# Reading mutations in a minibinder for a phage tail assembly chaperone

The starting design is an 80-residue minibinder that lays a β-strand along a loop of its target, a phage tail assembly chaperone from Pseudomonas. All structures here are modeled, so read every binding effect as a prediction rather than a measurement.

Target sequence: MWARIESSIVAELTDVDPQGRYHKSLIWQACSNDIGLGWSFVDGTFSVPLGDSDETLAANERYWRDGELVSNEWLVTRHRDEQEVGSATTLTDEQYSQLLLYRKELRDWPIHPDFPDSAARPLPPEWLRPKPVT

Starting binder: GPEEDERLFSVEFLEEEGRVWVIIRNKGPPERLLTEMSLEVVEELLRTGRYSEYLHRLSPSMKERAVRLIERKVREYRAQ

Predicted structure:
């Protein structure tokens, strides 16, 4: 494993030697596979995150939430357009209901008791998740 | 759509000493570098569909959006 270090923080991880693949301005450190994103790297030592500020975590979570709402809005528009012209819809009624519920959970994410913990993010319906690569 | 993806991410090209580098950022706030890879590697990952192994900090749906934007920007760059 290799960790990209940016301002003493693990910003990126790869299991492939970054030499020649990534720009030379990027700083990489060989690491074990238990090193995580957001870990500190100071004086040659990796350590678990001491914590980001609450403001930074909340900002990141609002950014993610807004991106999710934007990314799936076209599905709502398409479904409504299909209904208006009386054509068969691409999503089933169940799928459309799941989408609308997910979007409501996204809108309500900032008032969720576990906000801004990214582990507690609303989960998309299974049919909306991208397929694994390869 | 595509204009909305550009509000979330930026994809820039740096030509340096006969090589081309693809700089991908999350616009934030705060703005964050997602990665800076050679164009050849980016094109390989797009061709093989292995790009989801990278961009670790993005949700599955955001990875999809970023990849669509990257693919479009690479295509536009090559068409110049």
């Amino acid at each position: 494993m290799w960790a990209r270090i940016e301002s003493s923080i693990v910003a990126e991880l790869t299991d492939v030697d970054p030499q020649g693949r990534y720009h030379k301005s990027l700083i990489w450190q060989a690491c074990s596979n238990d090193i995580g994103l957001g870990w500190s790297f100071v004086d040659g030592t990796f350590s678990v995150p001491l914590g980001d500020s609450d403001e930074t975590l909340a900002a990141n979570e609002r950014y993610w939430r807004d991106g999710e709402l934007v990314s799936n809005e076209w599905l709502v528009t398409r479904h409504r357009d299909e209904q208006e012209v009386g054509s068969a819809t691409t999503l089933t009624d169940e799928q459309y209901s799941q989408l609308l519920l997910y979007r409501k959970e996204l809108r309500d994410w900032p008032i969720h008791p576990d906000f801004p913990d990214s582990a507690a993010r609303p989960l998309p319906p299974e049919w909306l998740r991208p397929k694994p690569v390869t | 759509g595509p204009e909305e993806d550009e509000r979330l991410f930026s994809v820039e090209f740096l030509e340096e000493e006969g090589r081309v580098w693809v700089i991908i950022r999350n616009k934030g706030p705060p703005e964050r570098l997602l990665t800076e890879m050679s164009l050849e590697v980016v094109e390989e990952l797009l061709r093989t569909g292995r790009y989801s192994e990278y961009l670790h900090r993005l949700s599955p749906s955001m990875k999809e959006r970023a990849v669509r934007l990257i693919e479009r920007k690479v295509r536009e760059y090559r068409a110049q």

On the binder's third strand, E36 and S38 pair backbone to backbone with target H23 and R21, while M37 packs on target Y22. From the second strand, binder W21 rests against target Y22 and H23. Binder H56 and R57 reach target L13 and L37, and two binder helices touch a separate patch around target G67 and V70.

Mutations are always in the binder. Each mutant is compared with the parent sequence, meaning the best design up to that point.

## 1. R32K+S52D

What happens to predicted binding if we go with R32K+S52D?

Result: It gets weaker. Binder R32, on the third strand, only grazes target T56 and N60, and lysine makes no lasting contact. Position 52, on the third helix, has none as either serine or aspartate. The binder shifts on the target, but these contacts do little to explain the loss.

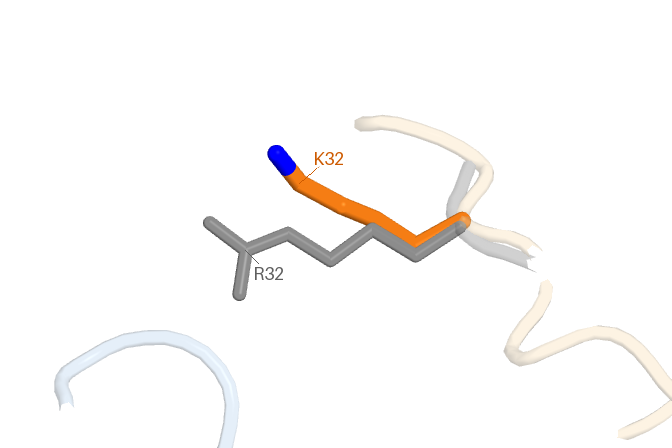
R32K with the old binder laid onto the new pose, the old side chain gray and the new orange; target residues, blue in these close-ups, are too distant to appear. Here and below, any dashes link polar atoms that lie close in one sampled model; a bond that most other predictions lack is treated as absent in the text.

## 2. E44T+R65K

Is E44T+R65K a predicted upgrade?

Result: No, a large downgrade. The mutant has no reliable placement on the target. In the parent, R65 on the fourth helix hydrogen-bonds to the backbone of target G67 and packs on V70 and S71, while E44 on the second helix brushes target R21. Lysine keeps arginine's charge but has less reach and fewer hydrogen-bond donors. That may matter, though E44T could also contribute.

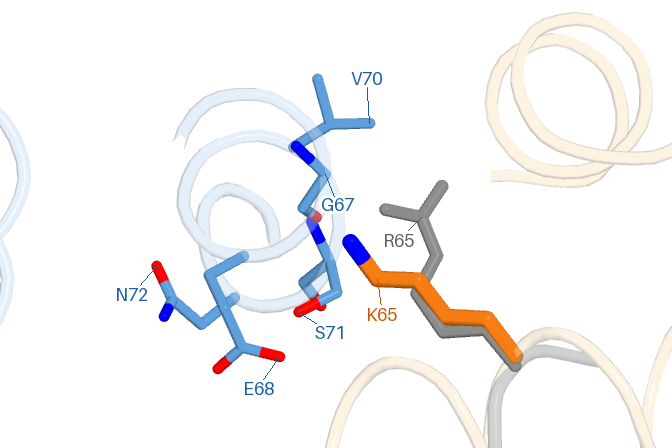
R65K laid onto the earlier pose, with target G67, E68, V70, S71 and N72.

## 3. M37F

Is the M37F mutant expected to bind less well than the parent sequence?

Result: Yes, weaker binding is predicted. Binder M37 packs on target Y22 from between the two backbone-paired residues, and with phenylalanine the binding mode becomes uncertain. Both side chains are hydrophobic, so shape is the likely issue: methionine can bend to fit where a rigid ring may not.

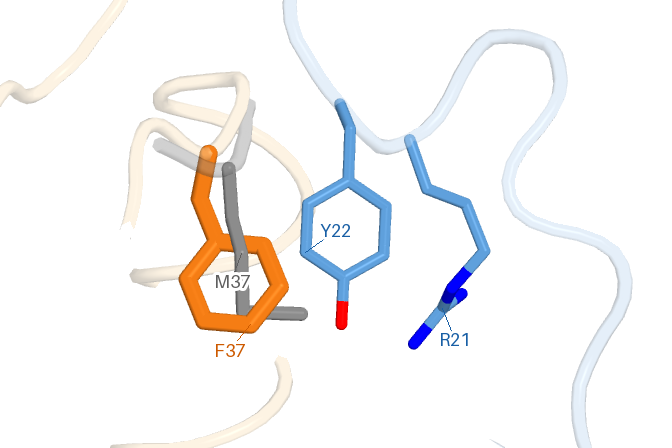
M37F with target R21 and Y22.

## 4. L8F+E17N+E53S

Evaluate L8F+E17N+E53S: is the predicted binder better, worse or equivalent?

Result: Worse. No dependable complex emerges. In the parent's first helix, L8 packs on target G67; loop residue E17 lightly touches target K24, and E53 on the third helix makes no sustained contact. A bulkier ring at position 8 or the loss of a negative charge near K24 could hurt, but the three effects cannot be separated.

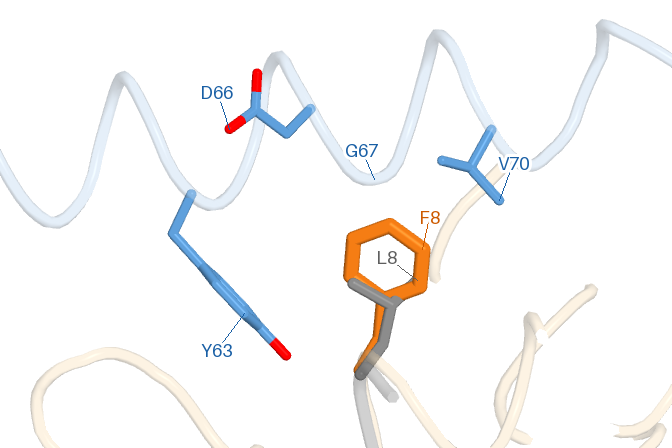
L8F laid onto the earlier pose, with target Y63, D66, G67 and V70.

## 5. L34N

What is expected to happen to binding with L34N?

Result: It stays roughly unchanged. Binder L34, on the third strand, skims target R4 and E12. Asparagine here forms a hydrogen bond to R4 through its backbone, which needs no particular side chain. The position appears to tolerate a polar residue, and the parent is retained.

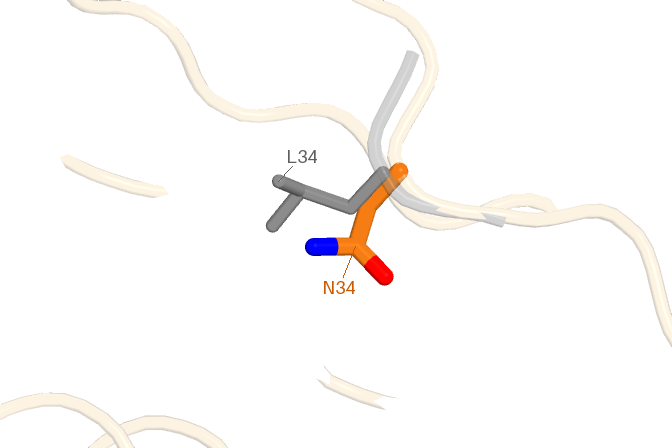
L34N, with no target residue near enough to draw.

## 6. L14I+E36P

Does L14I+E36P count as a predicted upgrade?

Result: No, a severe downgrade. The mutant finds no convincing position. Binder E36 packs on target H23 and pairs with its backbone, whereas L14 on the first strand makes only glancing contact with H23. Proline lacks a backbone amide hydrogen and fits poorly in strands. Broken pairing is the natural inference, although L14I is not tested alone.

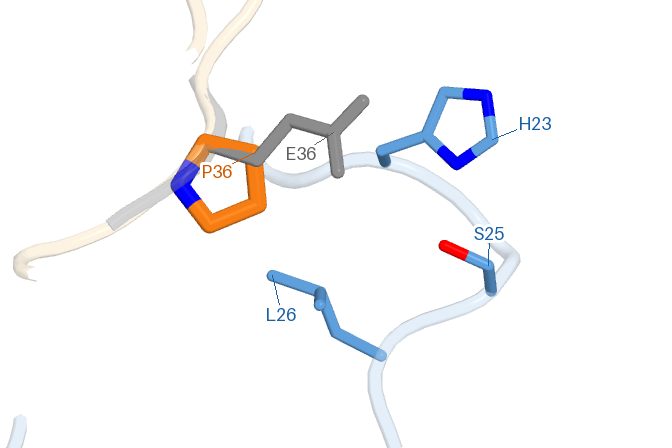
E36P laid onto the earlier pose, with target H23, S25 and L26.

## 7. E16L+W21F+S59D

Is weaker binding expected from E16L+W21F+S59D?

Result: Yes, weaker binding is predicted. In the parent, E16 on the first strand hydrogen-bonds to target H23, and W21 packs on target Y22 and H23. The mutant docks differently, with L16 on target L91 and W127, and F21 on target W74 and T90. Binder loop position 59 stays clear of the target in both. Losing a polar partner and shrinking the ring may together loosen the hold on the original site.

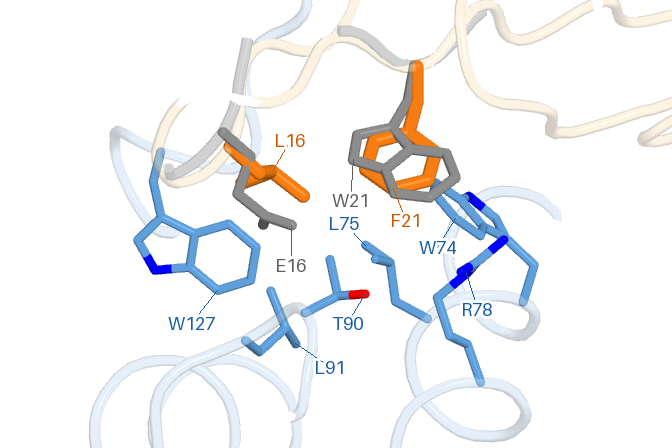
W21F and E16L with the old binder laid onto the new pose, showing target W74, L75, R78, T90, L91 and W127.

## 8. E36T+H56Q

Evaluate E36T+H56Q: better, worse or equivalent predicted binding?

Result: Better. The binder shifts, yet T36 keeps both the backbone pairing and the packing with target H23. Loop residue Q56 preserves histidine's hydrogen bond to the backbone of target L13, though it no longer packs on that residue. Threonine favors strands and may steady the paired edge, but neither mutation can take sole credit. This mutant becomes the parent sequence.

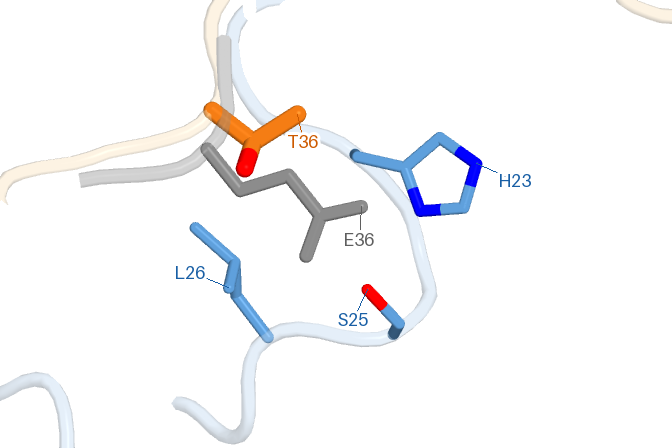
E36T with target H23, S25 and L26.

## 9. Y51M

What happens to modeled binding if we go with Y51M?

Result: It improves. Neither tyrosine nor methionine at this third-helix position holds a contact with the target. However, binder Y54, one turn along, gains a hydrogen bond to target R21. The benefit is presumably indirect, perhaps through how the helix settles. Y51M is carried forward.

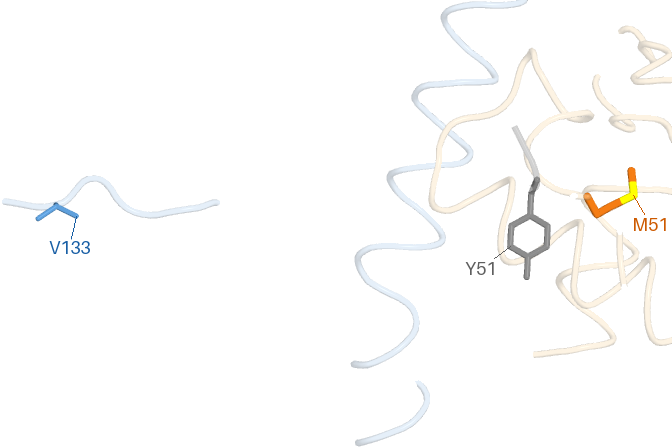
Y51M with target V133.

## 10. W21T+S59Y

Is W21T+S59Y expected to be an upgrade?

Result: No, a major downgrade. The mutant cannot be placed with confidence. Binder W21 offers a broad aromatic face to target Y22 and H23, which little threonine cannot match, while S59 has no regular contact. Both replacements of W21 fare badly, suggesting that its size matters, though each comes with a change at position 59.

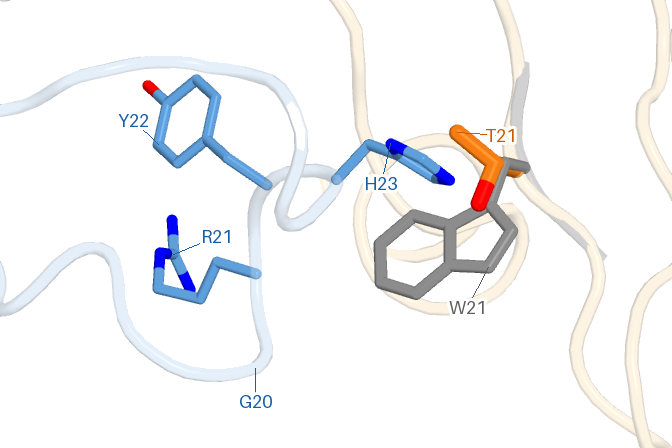
W21T laid onto the earlier pose, with target G20, R21, Y22 and H23.

## 11. L33I

Would the L33I mutant be expected to bind less well than the parent sequence?

Result: Yes, a loss is predicted. In the current parent, third-strand L33 just grazes target R4, E6 and L26. With isoleucine the binder moves, position 33 makes a backbone hydrogen bond to R4, and binder T36 packs on target L26. These added contacts do not explain the decline; branching closer to the backbone may fit less comfortably.

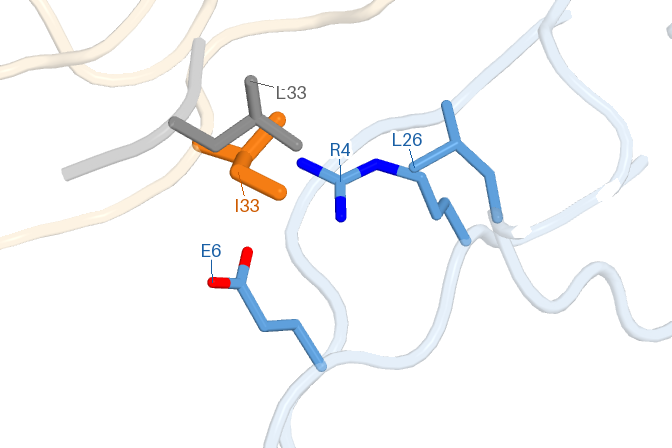
L33I with target R4, E6 and L26.

## 12. E17D+R32M+Y54I

Evaluate E17D+R32M+Y54I: is it predicted to be better, worse or equivalent?

Result: Equivalent. Binder I54 gives up tyrosine's hydrogen bond to target R21 and only brushes target E12 and Y22. The shorter D17 loses a faint contact with target K24, and position 32 remains disengaged. As the binder shifts, its T36 gains packing on target L26 while its Q56 loses packing on target E12 and L37. These changes may cancel out, and the parent stays.

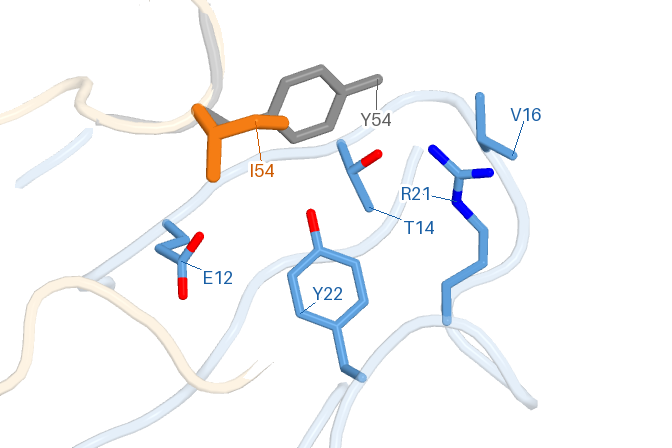
Y54I with target E12, T14, V16, R21 and Y22.

## 13. N26H+L34I+T36M

What does N26H+L34I+T36M do to predicted binding?

Result: It improves it. Binder M36 retains the pairing and packing with target H23 and also reaches target L26, a suitable partner for a long nonpolar side chain. I34 keeps the backbone hydrogen bond that this parent's L34 makes to target R4. Position 26, on the binder's second strand, has no persistent contact before or after. The binder shifts, and its Y54 loses the bond to target R21.

Methionine is a plausible contributor, but it is not isolated, and mutants 11 and 12 also reach L26 without improving. All three mutations are kept.

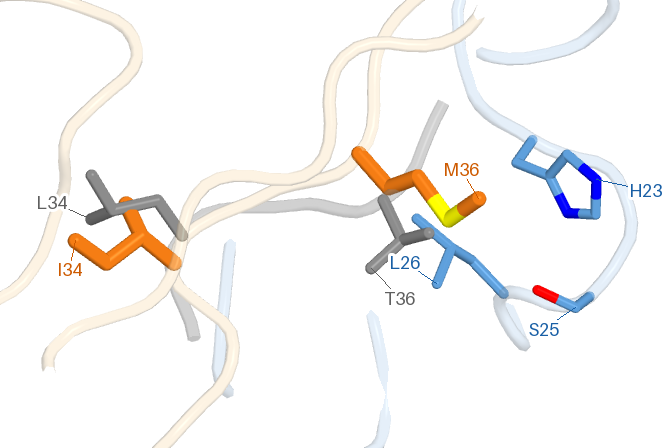
T36M and L34I with target H23, S25 and L26.

## 14. E71R+V74I

Is E71R+V74I an upgrade in the predictions?

Result: No, more of a sidegrade. Both positions lie on the binder's fourth helix and engage the target neither before nor after. Binder Y54 regains its hydrogen bond to target R21, with no evident benefit. The parent stands.

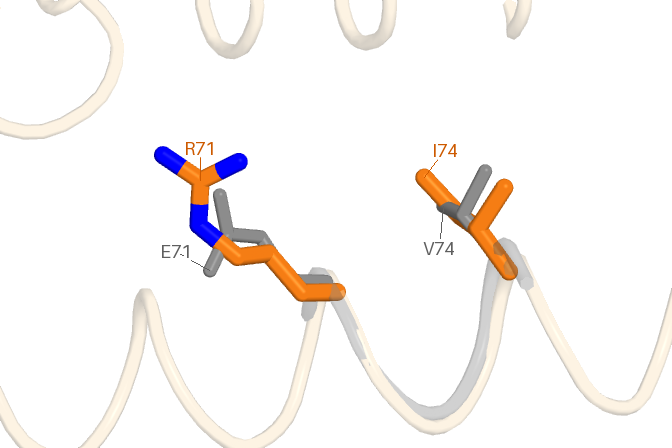
E71R and V74I with the old binder laid onto the new pose, and no target residue close enough to show.

## 15. E71R

Would E71R alone be expected to weaken binding?

Result: No, comparable binding is predicted. Reversing this charge creates no stable contact at position 71. The bond from binder Y54 to target R21 appears again, reinforcing the inference that it counts for little by itself. The parent is unchanged.

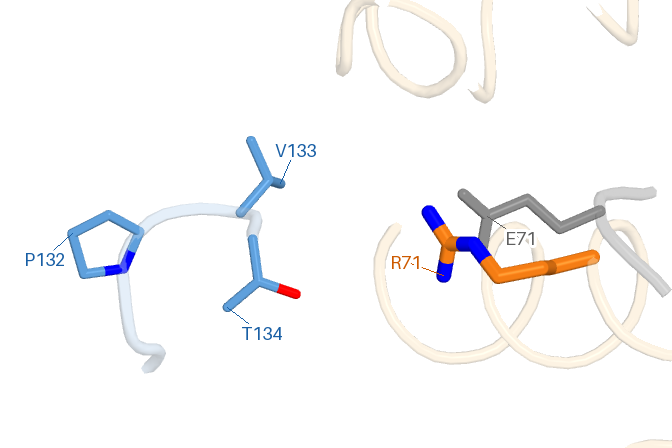
E71R with target P132, V133 and T134.

## 16. E64A+E71R

Evaluate E64A+E71R: better, worse or equivalent in modeled binding?

Result: Equivalent. Neither fourth-helix position contacts the target consistently, with or without the mutations. Binder S59 and S61 gain hydrogen bonds to target D114, but such peripheral polar contacts may merely replace bonds to water. Neither mutation is adopted.

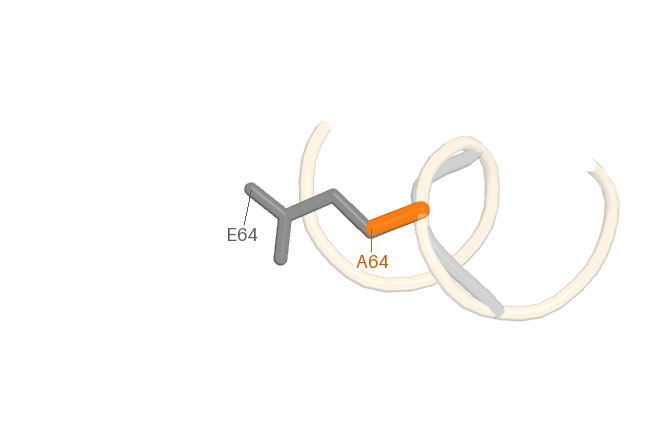
E64A with the old binder laid onto the new pose, and no target residue within drawing range.

## What this target wants

The best design is mutant 13, which differs from the start by N26H+L34I+E36M+Y51M+H56Q. It is predicted to bind far better than the starting design, with a confidently modeled interface.

Final binder: GPEEDERLFSVEFLEEEGRVWVIIRHKGPPERLITMMSLEVVEELLRTGRMSEYLQRLSPSMKERAVRLIERKVREYRAQ

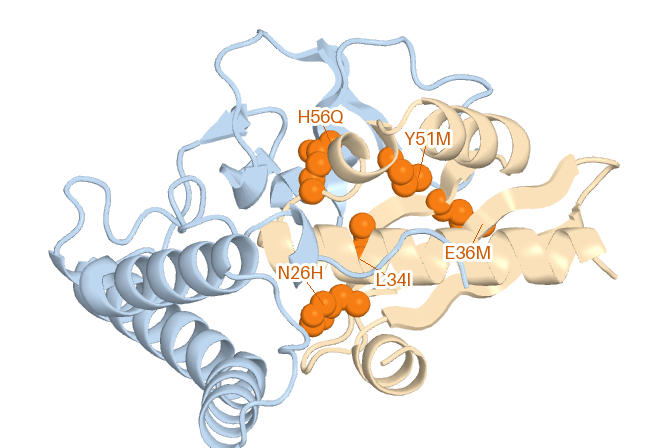
The final complex, with the target pale blue, the binder pale orange and side chains that differ from the start as orange spheres.

The predictions favor a binder strand paired with the target's R21–H23 loop through positions 36 and 38. Position 36 accepts several side chains with a free backbone amide, and the best design uses methionine to reach target L26. Flexible methionine at binder position 37 and broad tryptophan at 21 cover target Y22, while binder V41 packs on target R21.

Polar contacts surround this core. Binder E16 bonds to target H23, E17 forms a salt bridge with target K24, R19 bonds to the backbone of target G20, and T35 bonds to target E12. The backbones of binder L33 and I34 engage target R4. Binder Q56 bonds to the backbone of target L13 and, with R57, packs on target L37. Away from the interface, methionine is favored over tyrosine at binder position 51.

The predictions argue against phenylalanine at binder position 37 and isoleucine at 33. Proline at 36 and smaller residues at 21 also look unfavorable, though that evidence comes from combined mutations. Extra hydrogen bonds at the margins bring no dependable predicted gain.